Nanobody side chains at the surface of a SapC family protein

The site on this SapC family protein from Pseudomonadota mixes nonpolar side chains with amides and charged groups, spread over helices and loops. A binder has to cover the greasy parts without leaving the polar ones cut off from both water and a bonding partner. The binder here is a 112-residue nanobody (VHH). All structures and outcomes below are computed, and none comes from a measurement.

Target sequence: MTEMLFYQRVIPLDSNAHRNLRIKPESGFGFAAKTNSVPLVSVEFAEAAKEYPIIFVKGSDDAFMPVALTGLRENENLFVDAAGKWQANYVPAFVRRYPFVTSVAAEKQLMVCVDEVADCLKRPDGMALFVNGKPSPYLAQALALLQEYQNHIPATQELSNRLAQFGLLMQTNIEAKMATGGNFGLVGGYIVDEKRLRALNKVKALQLFNSGLLALIYAHLISLGNFQKLLDRLAMREAG

Starting nanobody: EVQLVESGGGLVQAGGSLRLSCVASGIGASRYTMAWYRQPPGNERDWVATIYGGKTEYADSVKGRFTVSRDNAKNTLYLQMNSLEPEDTATYYCWDWDRIIWGQGTLVTVSS

Predicted complex (target, then binder):
Amino acid sequence: MTEMLFYQRVIPLDSNAHRNLRIKPESGFGFAAKTNSVPLVSVEFAEAAKEYPIIFVKGSDDAFMPVALTGLRENENLFVDAAGKWQANYVPAFVRRYPFVTSVAAEKQLMVCVDEVADCLKRPDGMALFVNGKPSPYLAQALALLQEYQNHIPATQELSNRLAQFGLLMQTNIEAKMATGGNFGLVGGYIVDEKRLRALNKVKALQLFNSGLLALIYAHLISLGNFQKLLDRLAMREAG
Amino acid sequence: EVQLVESGGGLVQAGGSLRLSCVASGIGASRYTMAWYRQPPGNERDWVATIYGGKTEYADSVKGRFTVSRDNAKNTLYLQMNSLEPEDTATYYCWDWDRIIWGQGTLVTVSS
Repeated sequence: MTEMLFYQRVIPLDSNAHRNLRIKPESGFGFAAKTNSVPLVSVEFAEAAKEYPIIFVKGSDDAFMPVALTGLRENENLFVDAAGKWQANYVPAFVRRYPFVTSVAAEKQLMVCVDEVADCLKRPDGMALFVNGKPSPYLAQALALLQEYQNHIPATQELSNRLAQFGLLMQTNIEAKMATGGNFGLVGGYIVDEKRLRALNKVKALQLFNSGLLALIYAHLISLGNFQKLLDRLAMREAG
Repeated sequence: EVQLVESGGGLVQAGGSLRLSCVASGIGASRYTMAWYRQPPGNERDWVATIYGGKTEYADSVKGRFTVSRDNAKNTLYLQMNSLEPEDTATYYCWDWDRIIWGQGTLVTVSS
């Protein structure tokens, strides 16, 4: 199984093998407590931009993907408190889909998998995932949300590909000193260069406008103001 | 901190109606997916209805009698319950799929 962010033992979800599995979804977000960024899909940008810096990162395949910053240091999530509560109005879909995930099979078929060691699945007082060999209403809805997430991946990849194709991404490193003498920095992040965006010729600019990608680009740019809010959250955590 | 607060529960005679409300506190409303669940005394929590993207779905036991709706300007989810039966007696909870939280619940008792 491919190792994924905060997933540990991902196996195919099966109505026989998991017939007795129960879930207590309100078990908290402790699983994400050490994650300083989470992937986003494009449909989330408008809500995520209200609370998170959205930046682009380059993966091992050199493709860019958007992420919400949740922390400023390795192994840090400034939105997950000691009780495992997520301290924001919007929880990114990548976090909400846990413990479920899709995997692409060799024939481009999606396979639903589950992290079999998830804490929310260790609760005998939870809701059943299967009833009479069929998904329970809870599981059916969780799978529908997972499918909706998957449906937005192509549009998200289109945004990232167009930004790269048009040469609009510039590397940025974020460094700061804390008053207590600590340092932190983020390396390997990318943002849209607004000068290059405004300098696009009319054909490229119209393509961004007509495709709806321009709205996502400006949501990303507006989101960068949330970096100060992350600094404030870090300062509050250090003070306590 | 976001909390969901249900209201509108109470005692009602069989055949009667109630309207439940679920108000989200905090900045911003759930924009996509919310649901109603209910927990009869001594039983597991059961799904009742879901609303997402302007679409609604209902459990077979409540179809035609219950209507879920929401008012995004007021950050409020509603459940209109008509033709109530004693089997509808339960604590009703709203569930927010966007924030992964439950409300505190409101008790509905349907007397025969």

Residues are numbered sequentially along each chain, not by an antibody scheme. In the starting model, the binder's CDR3 sets Trp97 against target Tyr138, Gln141, Ala142 and Leu145, and Ile100 against target Pro25, Phe29 and Arg96. Binder Asp98 and Arg31 form salt bridges with target Arg96 and Glu47, respectively. Each candidate is built on and compared with the reference, the best design so far.

1. With p.Ile27Trp in CDR1 and p.Trp97Tyr in CDR3, the binder is predicted to hold the target less firmly. In the reference, Ile27 only grazes target Asn89, while Trp97 lies along the target helix from Tyr138 to Leu145. Tyrosine's smaller ring may cover that surface less well, but the candidate has no reliable pose and neither change is tested alone. The starting design remains the reference.

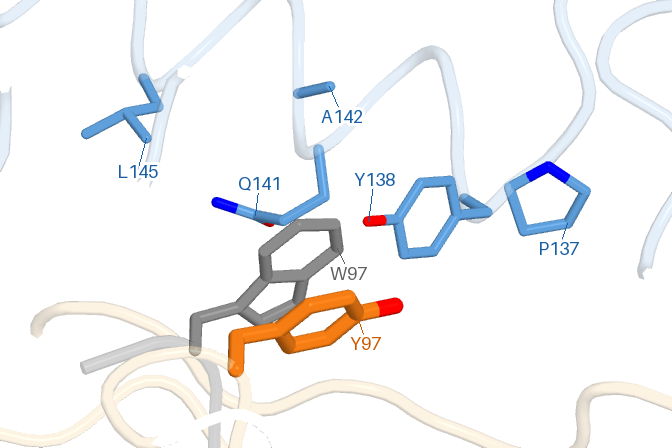
The p.Trp97Tyr site with target Tyr138, Gln141, Ala142 and Leu145, showing the old side chain in gray, the new one in orange and target residues in blue. Each close-up shows one of several predicted models, with close polar atoms joined by dashes; the text goes by what most predictions agree on, which may be fewer bonds.

2. Benchmarked against the reference, the p.Tyr32Asp variant ranks far lower for predicted binding. This CDR1 tyrosine has no steady contact with the target, and the aspartate variant cannot be placed with confidence, so contacts do not explain the loss. The ring may support the loop's shape in a way a small carboxylate cannot. The change is dropped.

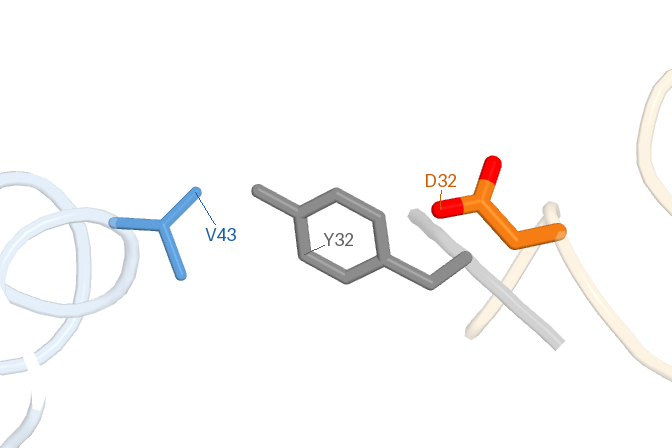
The p.Tyr32Asp site with target Val43.

3. The CDR2 pair p.Thr50Ser and p.Tyr52Lys appears highly detrimental to modelled binding. Beforehand, Thr50 brushes target Gln141 and Tyr52 has no lasting partner; afterwards, the pose is uncertain. Little direct contact is at stake, so lost internal packing or the added positive charge could be responsible. Neither change is kept.

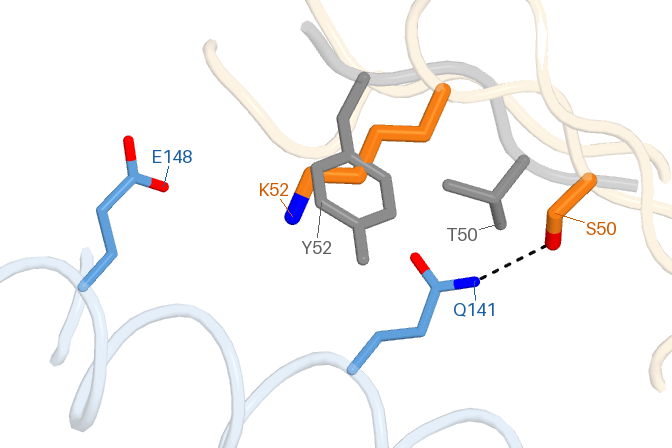
The p.Thr50Ser and p.Tyr52Lys sites with target Gln141 and Glu148.

4. With p.Ile27Gln in CDR1 and p.Asp98Trp in CDR3, the binder is expected to hold the target far less firmly. Ile27 has only a glancing contact with target Asn89, but Asp98 makes a salt bridge and a backbone hydrogen bond with target Arg96. A bulky, neutral indole cannot replace that charge pairing. This is a plausible cause, though the changes come together and yield no dependable pose. The reference stands.

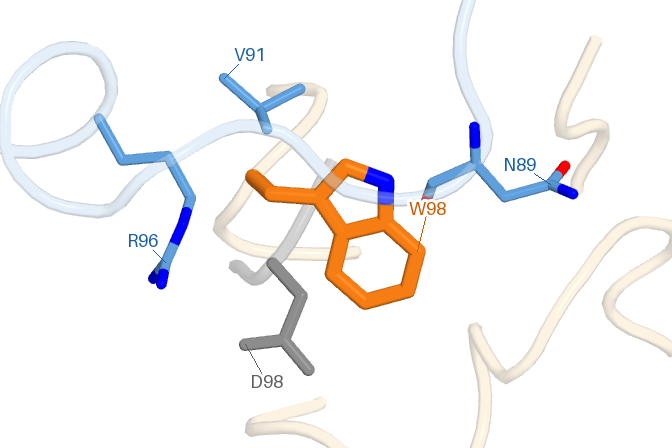
The p.Asp98Trp change laid onto the earlier design's pose, with target Asn89, Val91 and Arg96.

5. Against the reference, the variant with p.Arg31Leu in CDR1 and p.Trp97Gly in CDR3 ranks far lower for computed binding. Leucine cannot keep Arg31's salt bridge to target Glu47, and glycine removes the whole side chain that covers target Tyr138, Gln141, Ala142 and Leu145. Glycine may also loosen the loop. No convincing pose emerges, and the pair is discarded.

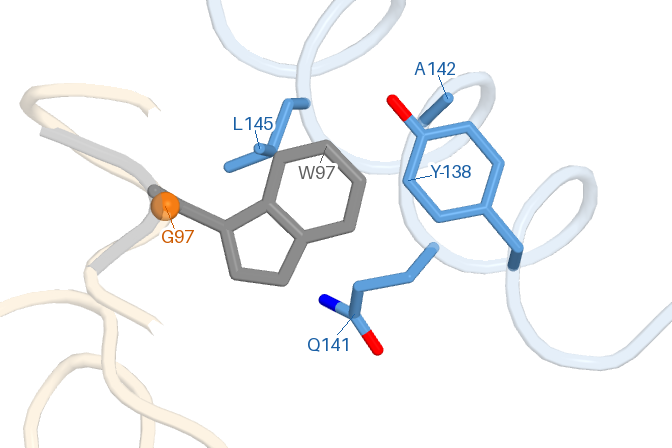
The p.Trp97Gly change laid onto the earlier design's pose, with target Tyr138, Gln141, Ala142 and Leu145.

6. Together, p.Gly26Asp, p.Ile27Leu and p.Thr33Ile in CDR1 appear strongly detrimental to predicted binding. The original contacts are faint: Gly26 and Ile27 with target Asn89, and Thr33 with target Gln141 and Leu145. The candidate's placement is unresolved, so the contacts offer no explanation. None of the three is carried forward.

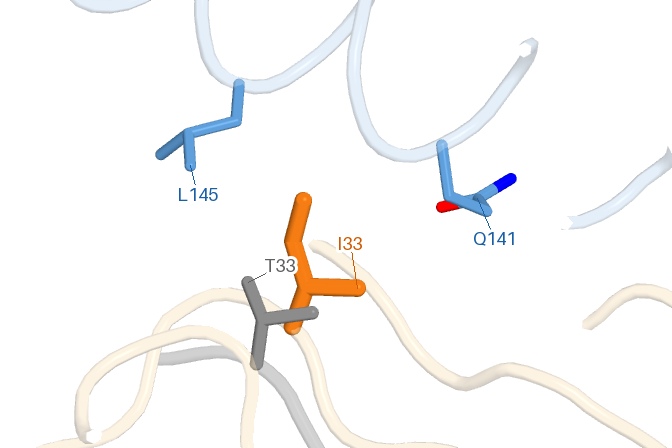
The p.Thr33Ile site with target Gln141 and Leu145.

7. With p.Thr50Tyr alone in CDR2, the modelled binder holds the target far less firmly. Threonine just reaches target Gln141, and the tyrosine variant has no trustworthy pose. A reasonable inference is that this position lacks room for an aromatic ring. Thr50 stays.

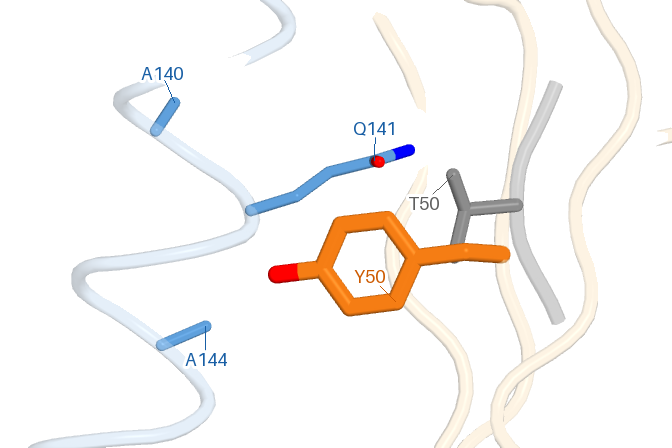
The p.Thr50Tyr site with target Ala140, Gln141 and Ala144.

8. Benchmarked against the reference, the CDR1 variant p.Thr33Ser ranks about equally for predicted binding. Threonine skims target Gln141 and Leu145, whereas serine forms a hydrogen bond with Gln141. That bond may do little more than replace bonds to water. The reference is unchanged.

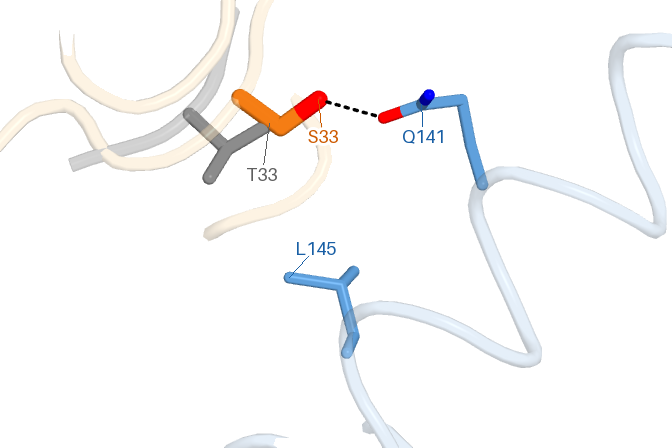
The p.Thr33Ser site with target Gln141 and Leu145.

9. In CDR1, p.Tyr32Val appears detrimental to computed binding. Neither residue touches the target steadily, so the effect is presumably indirect. The loss is smaller than with aspartate, as might be expected if a nonpolar side chain partly replaces the ring's support for the loop. Tyr32 is retained.

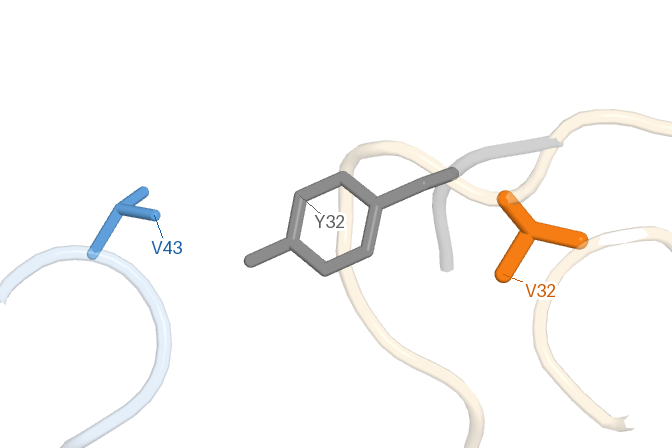
The p.Tyr32Val site with target Val43.

10. With p.Thr50Ile in CDR2 and p.Ile100Tyr in CDR3, the binder is predicted to hold the target much less firmly. The first change removes a hydroxyl near target Gln141. The second puts a rigid ring where isoleucine nestles against target Pro25, Phe29 and Arg96. Either could spoil the fit, and the new pose is too uncertain to interpret. Both are dropped.

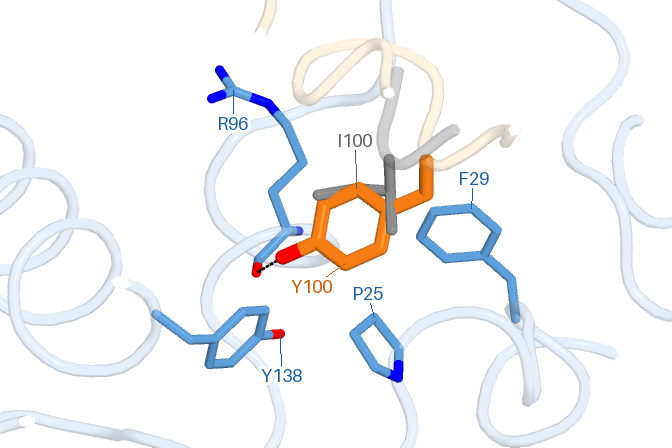
The p.Ile100Tyr site with target Pro25, Phe29, Arg96 and Tyr138.

11. Compared with the reference, the variant carrying p.Gly26Ser in CDR1 plus p.Trp95Met and p.Ile100Phe in CDR3 ranks far lower for modelled binding. Gly26 only grazes target Asn89, but Trp95 and Ile100 both rest on target Pro25, so that patch loses one ring and gains another in a different place. A shape mismatch is possible, although no reliable pose confirms it. The starting design is still the reference.

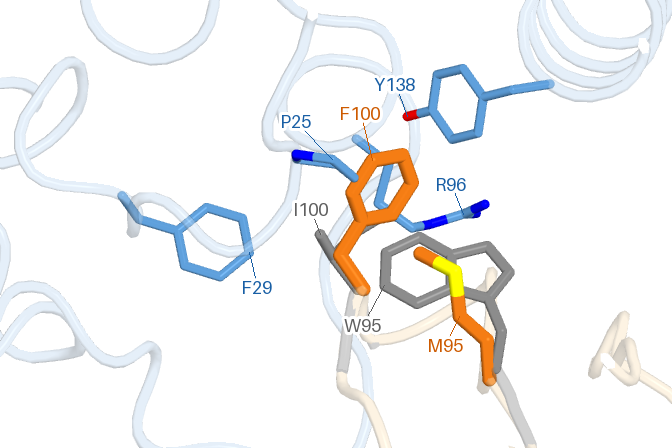
The p.Ile100Phe and p.Trp95Met changes laid onto the earlier design's pose, with target Pro25, Phe29, Arg96 and Tyr138.

12. The combination of p.Gly26Pro and p.Arg31Leu in CDR1 with p.Ile100Met in CDR3 appears beneficial to predicted binding. Pro26 touches target Asn89 as lightly as glycine does. Leu31 gives up the salt bridge to target Glu47 and finds no steady partner. Met100 keeps target Phe29 and Arg96 but no longer rests on Pro25. These contacts do not account for the gain; proline may stiffen the loop, or flexible methionine may settle more comfortably. The Glu47 bridge is dispensable here, which casts suspicion on the loss of Trp97 in candidate 5. All three changes enter the new reference.

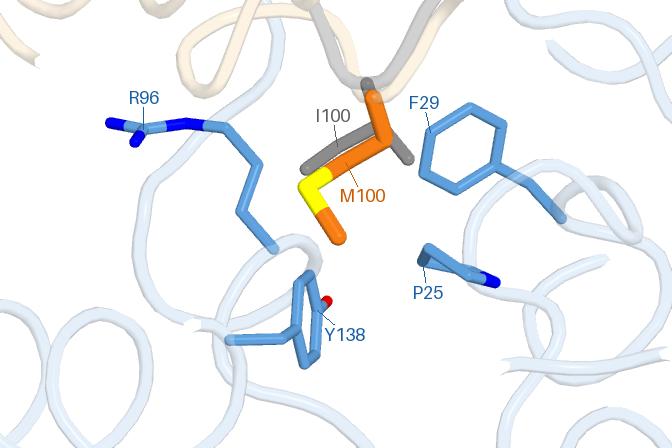
The p.Ile100Met site with target Pro25, Phe29, Arg96 and Tyr138.

13. With p.Ala29Gly and p.Thr33Trp in CDR1, the binder is expected to hold the target far more firmly. Where Thr33 hardly reaches target Leu145, the indole spreads over Gln141, Ala144 and Leu145. Position 29 goes from no steady contact to a light touch on target Asn89. Elsewhere, binder Pro26 settles against target Asn89, Tyr52 hydrogen-bonds to target Glu148, and Trp97 gains a backbone hydrogen bond to target Arg96. The salt bridge from binder Glu1 to target Lys85 is lost, as are backbone-involving hydrogen bonds from Asp98 to target Arg96 and from Arg99 to target Asn89. Wider coverage of the helix is the likeliest benefit, though the glycine's share cannot be separated. This candidate becomes the reference.

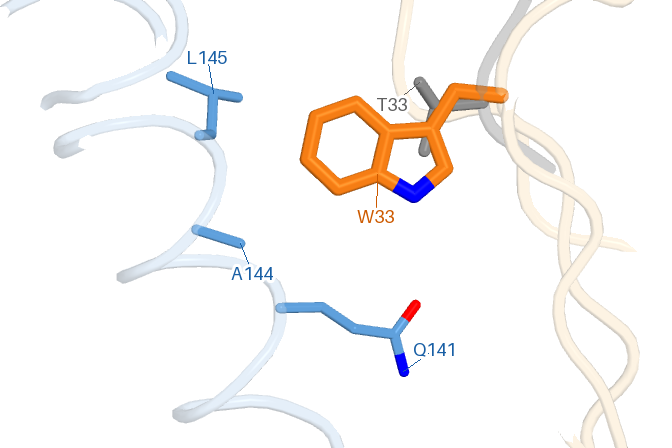
The p.Thr33Trp site with target Gln141, Ala144 and Leu145.

14. Benchmarked against that reference, the CDR1 variant p.Ala35Leu ranks far lower for computed binding. Leucine presses on target Gln141, which alanine only brushes. Binder Ser30, Trp33 and Trp47 gain packing with target Glu47, Glu148 and Gln141, respectively. However, Trp33 comes off target Gln141, Pro26 off target Asn89 and Tyr37 off target Met127. The added bulk seems to displace better contacts than it creates, and Ala35 is kept.

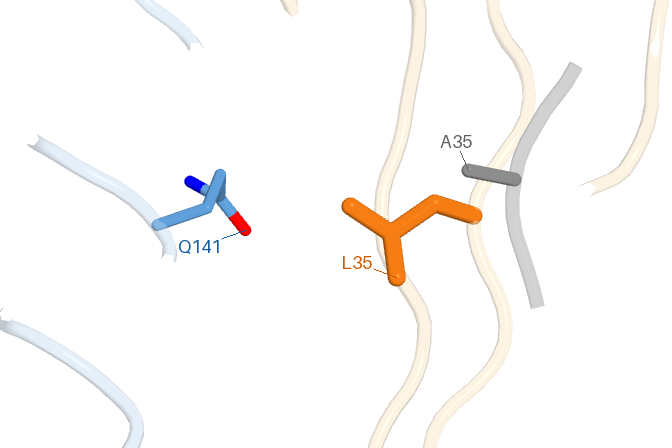
The p.Ala35Leu site with target Gln141.

15. In CDR2, p.Tyr52Ile appears beneficial to modelled binding. Tyrosine's hydrogen bond to target Glu148 disappears, and isoleucine makes no lasting contact of its own. Meanwhile, binder Val2 meets target Gln87, Pro26 forms a backbone hydrogen bond to target Asn89, and Trp33 hydrogen-bonds to target Gln141. The benefit is probably indirect, with the smaller side chain letting the rest of the binder seat better. The change joins the reference.

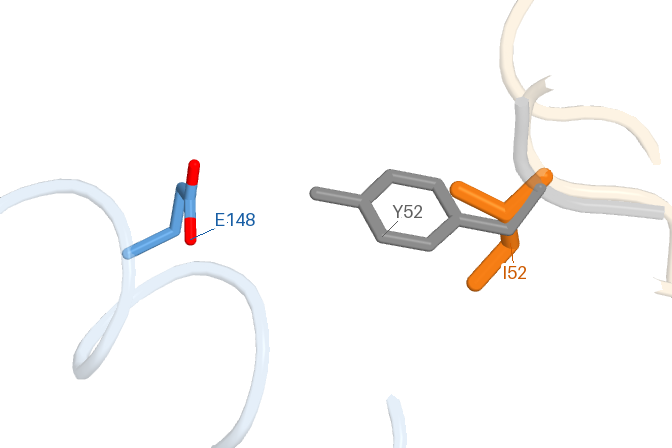
The p.Tyr52Ile site with target Glu148.

16. With p.Trp33Ser in CDR1 and p.Met100Arg in CDR3, the binder is predicted to hold the target less firmly. Serine loses the indole's contacts with target Gln141, Ala144 and Leu145. Arg100 keeps target Phe29, trades packing on Arg96 for Pro25, and hydrogen-bonds to the target backbone at Arg96 and Tyr98. The pose shifts: binder Trp95, Asp98 and Arg99 gain contacts, while Val2 leaves target Gln87 and Ala88, and Pro26 loses its bond to target Asn89. The new bonds apparently fail to repay the uncovered helix, although arginine may carry its own cost. Neither change is adopted.

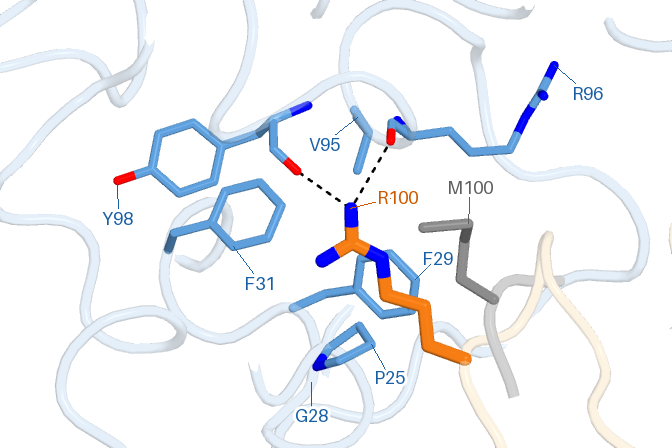
The p.Met100Arg site with target Pro25, Phe29, Arg96 and Tyr98.

The best design overall is candidate 15, which carries p.Gly26Pro, p.Ala29Gly, p.Arg31Leu, p.Thr33Trp, p.Tyr52Ile and p.Ile100Met. It ranks far above the start for predicted binding, and its interface is modelled with confidence.

Final nanobody: EVQLVESGGGLVQAGGSLRLSCVASPIGGSLYWMAWYRQPPGNERDWVATIIGGKTEYADSVKGRFTVSRDNAKNTLYLQMNSLEPEDTATYYCWDWDRMIWGQGTLVTVSS

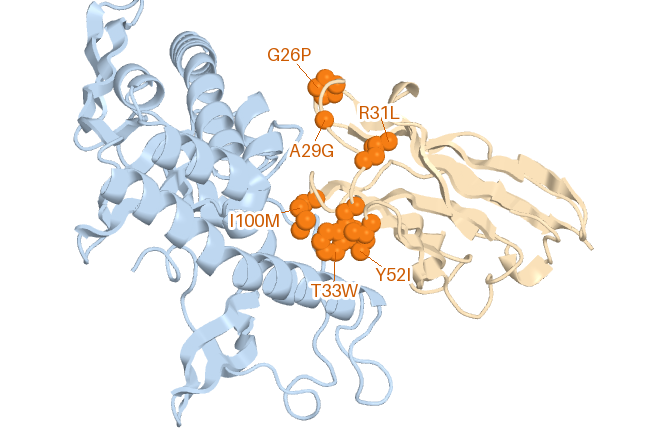
The whole final complex, with the target in pale blue, the binder in pale orange and side chains that differ from the start as orange spheres.

On the target helix from Tyr138 to Leu145, the predictions favor broad aromatic side chains that can also hydrogen-bond. Binder Trp33 and Trp97 cover this face and, along with Thr50, bond to target Gln141. Beside target Phe29 and Arg96, they favor a nonpolar, nonaromatic residue at binder position 100, although that position is only ever changed alongside others. Binder Trp95 covers target Pro25 and Tyr138, Asp98 pairs with the backbone of target Val91, and Pro26, Ile27 and Arg99 hydrogen-bond to target Asn89. The unvaried framework adds Tyr37 and Trp102 on target Met127, Trp47 on target Pro137 and, in the final model, salt bridges from Glu1 and Glu44 to target Lys85 and Arg22.

Around this core, the predictions favor keeping binder Tyr32, Ala35 and Thr50, and prefer isoleucine to tyrosine at position 52. They argue against extra bulk at 35 or 50 and, on the weaker evidence of combined changes, against shrinking Trp33, Trp95 or Trp97 or putting rings at 98 or 100. Polar contacts with target Glu47 and Glu148 appear expendable.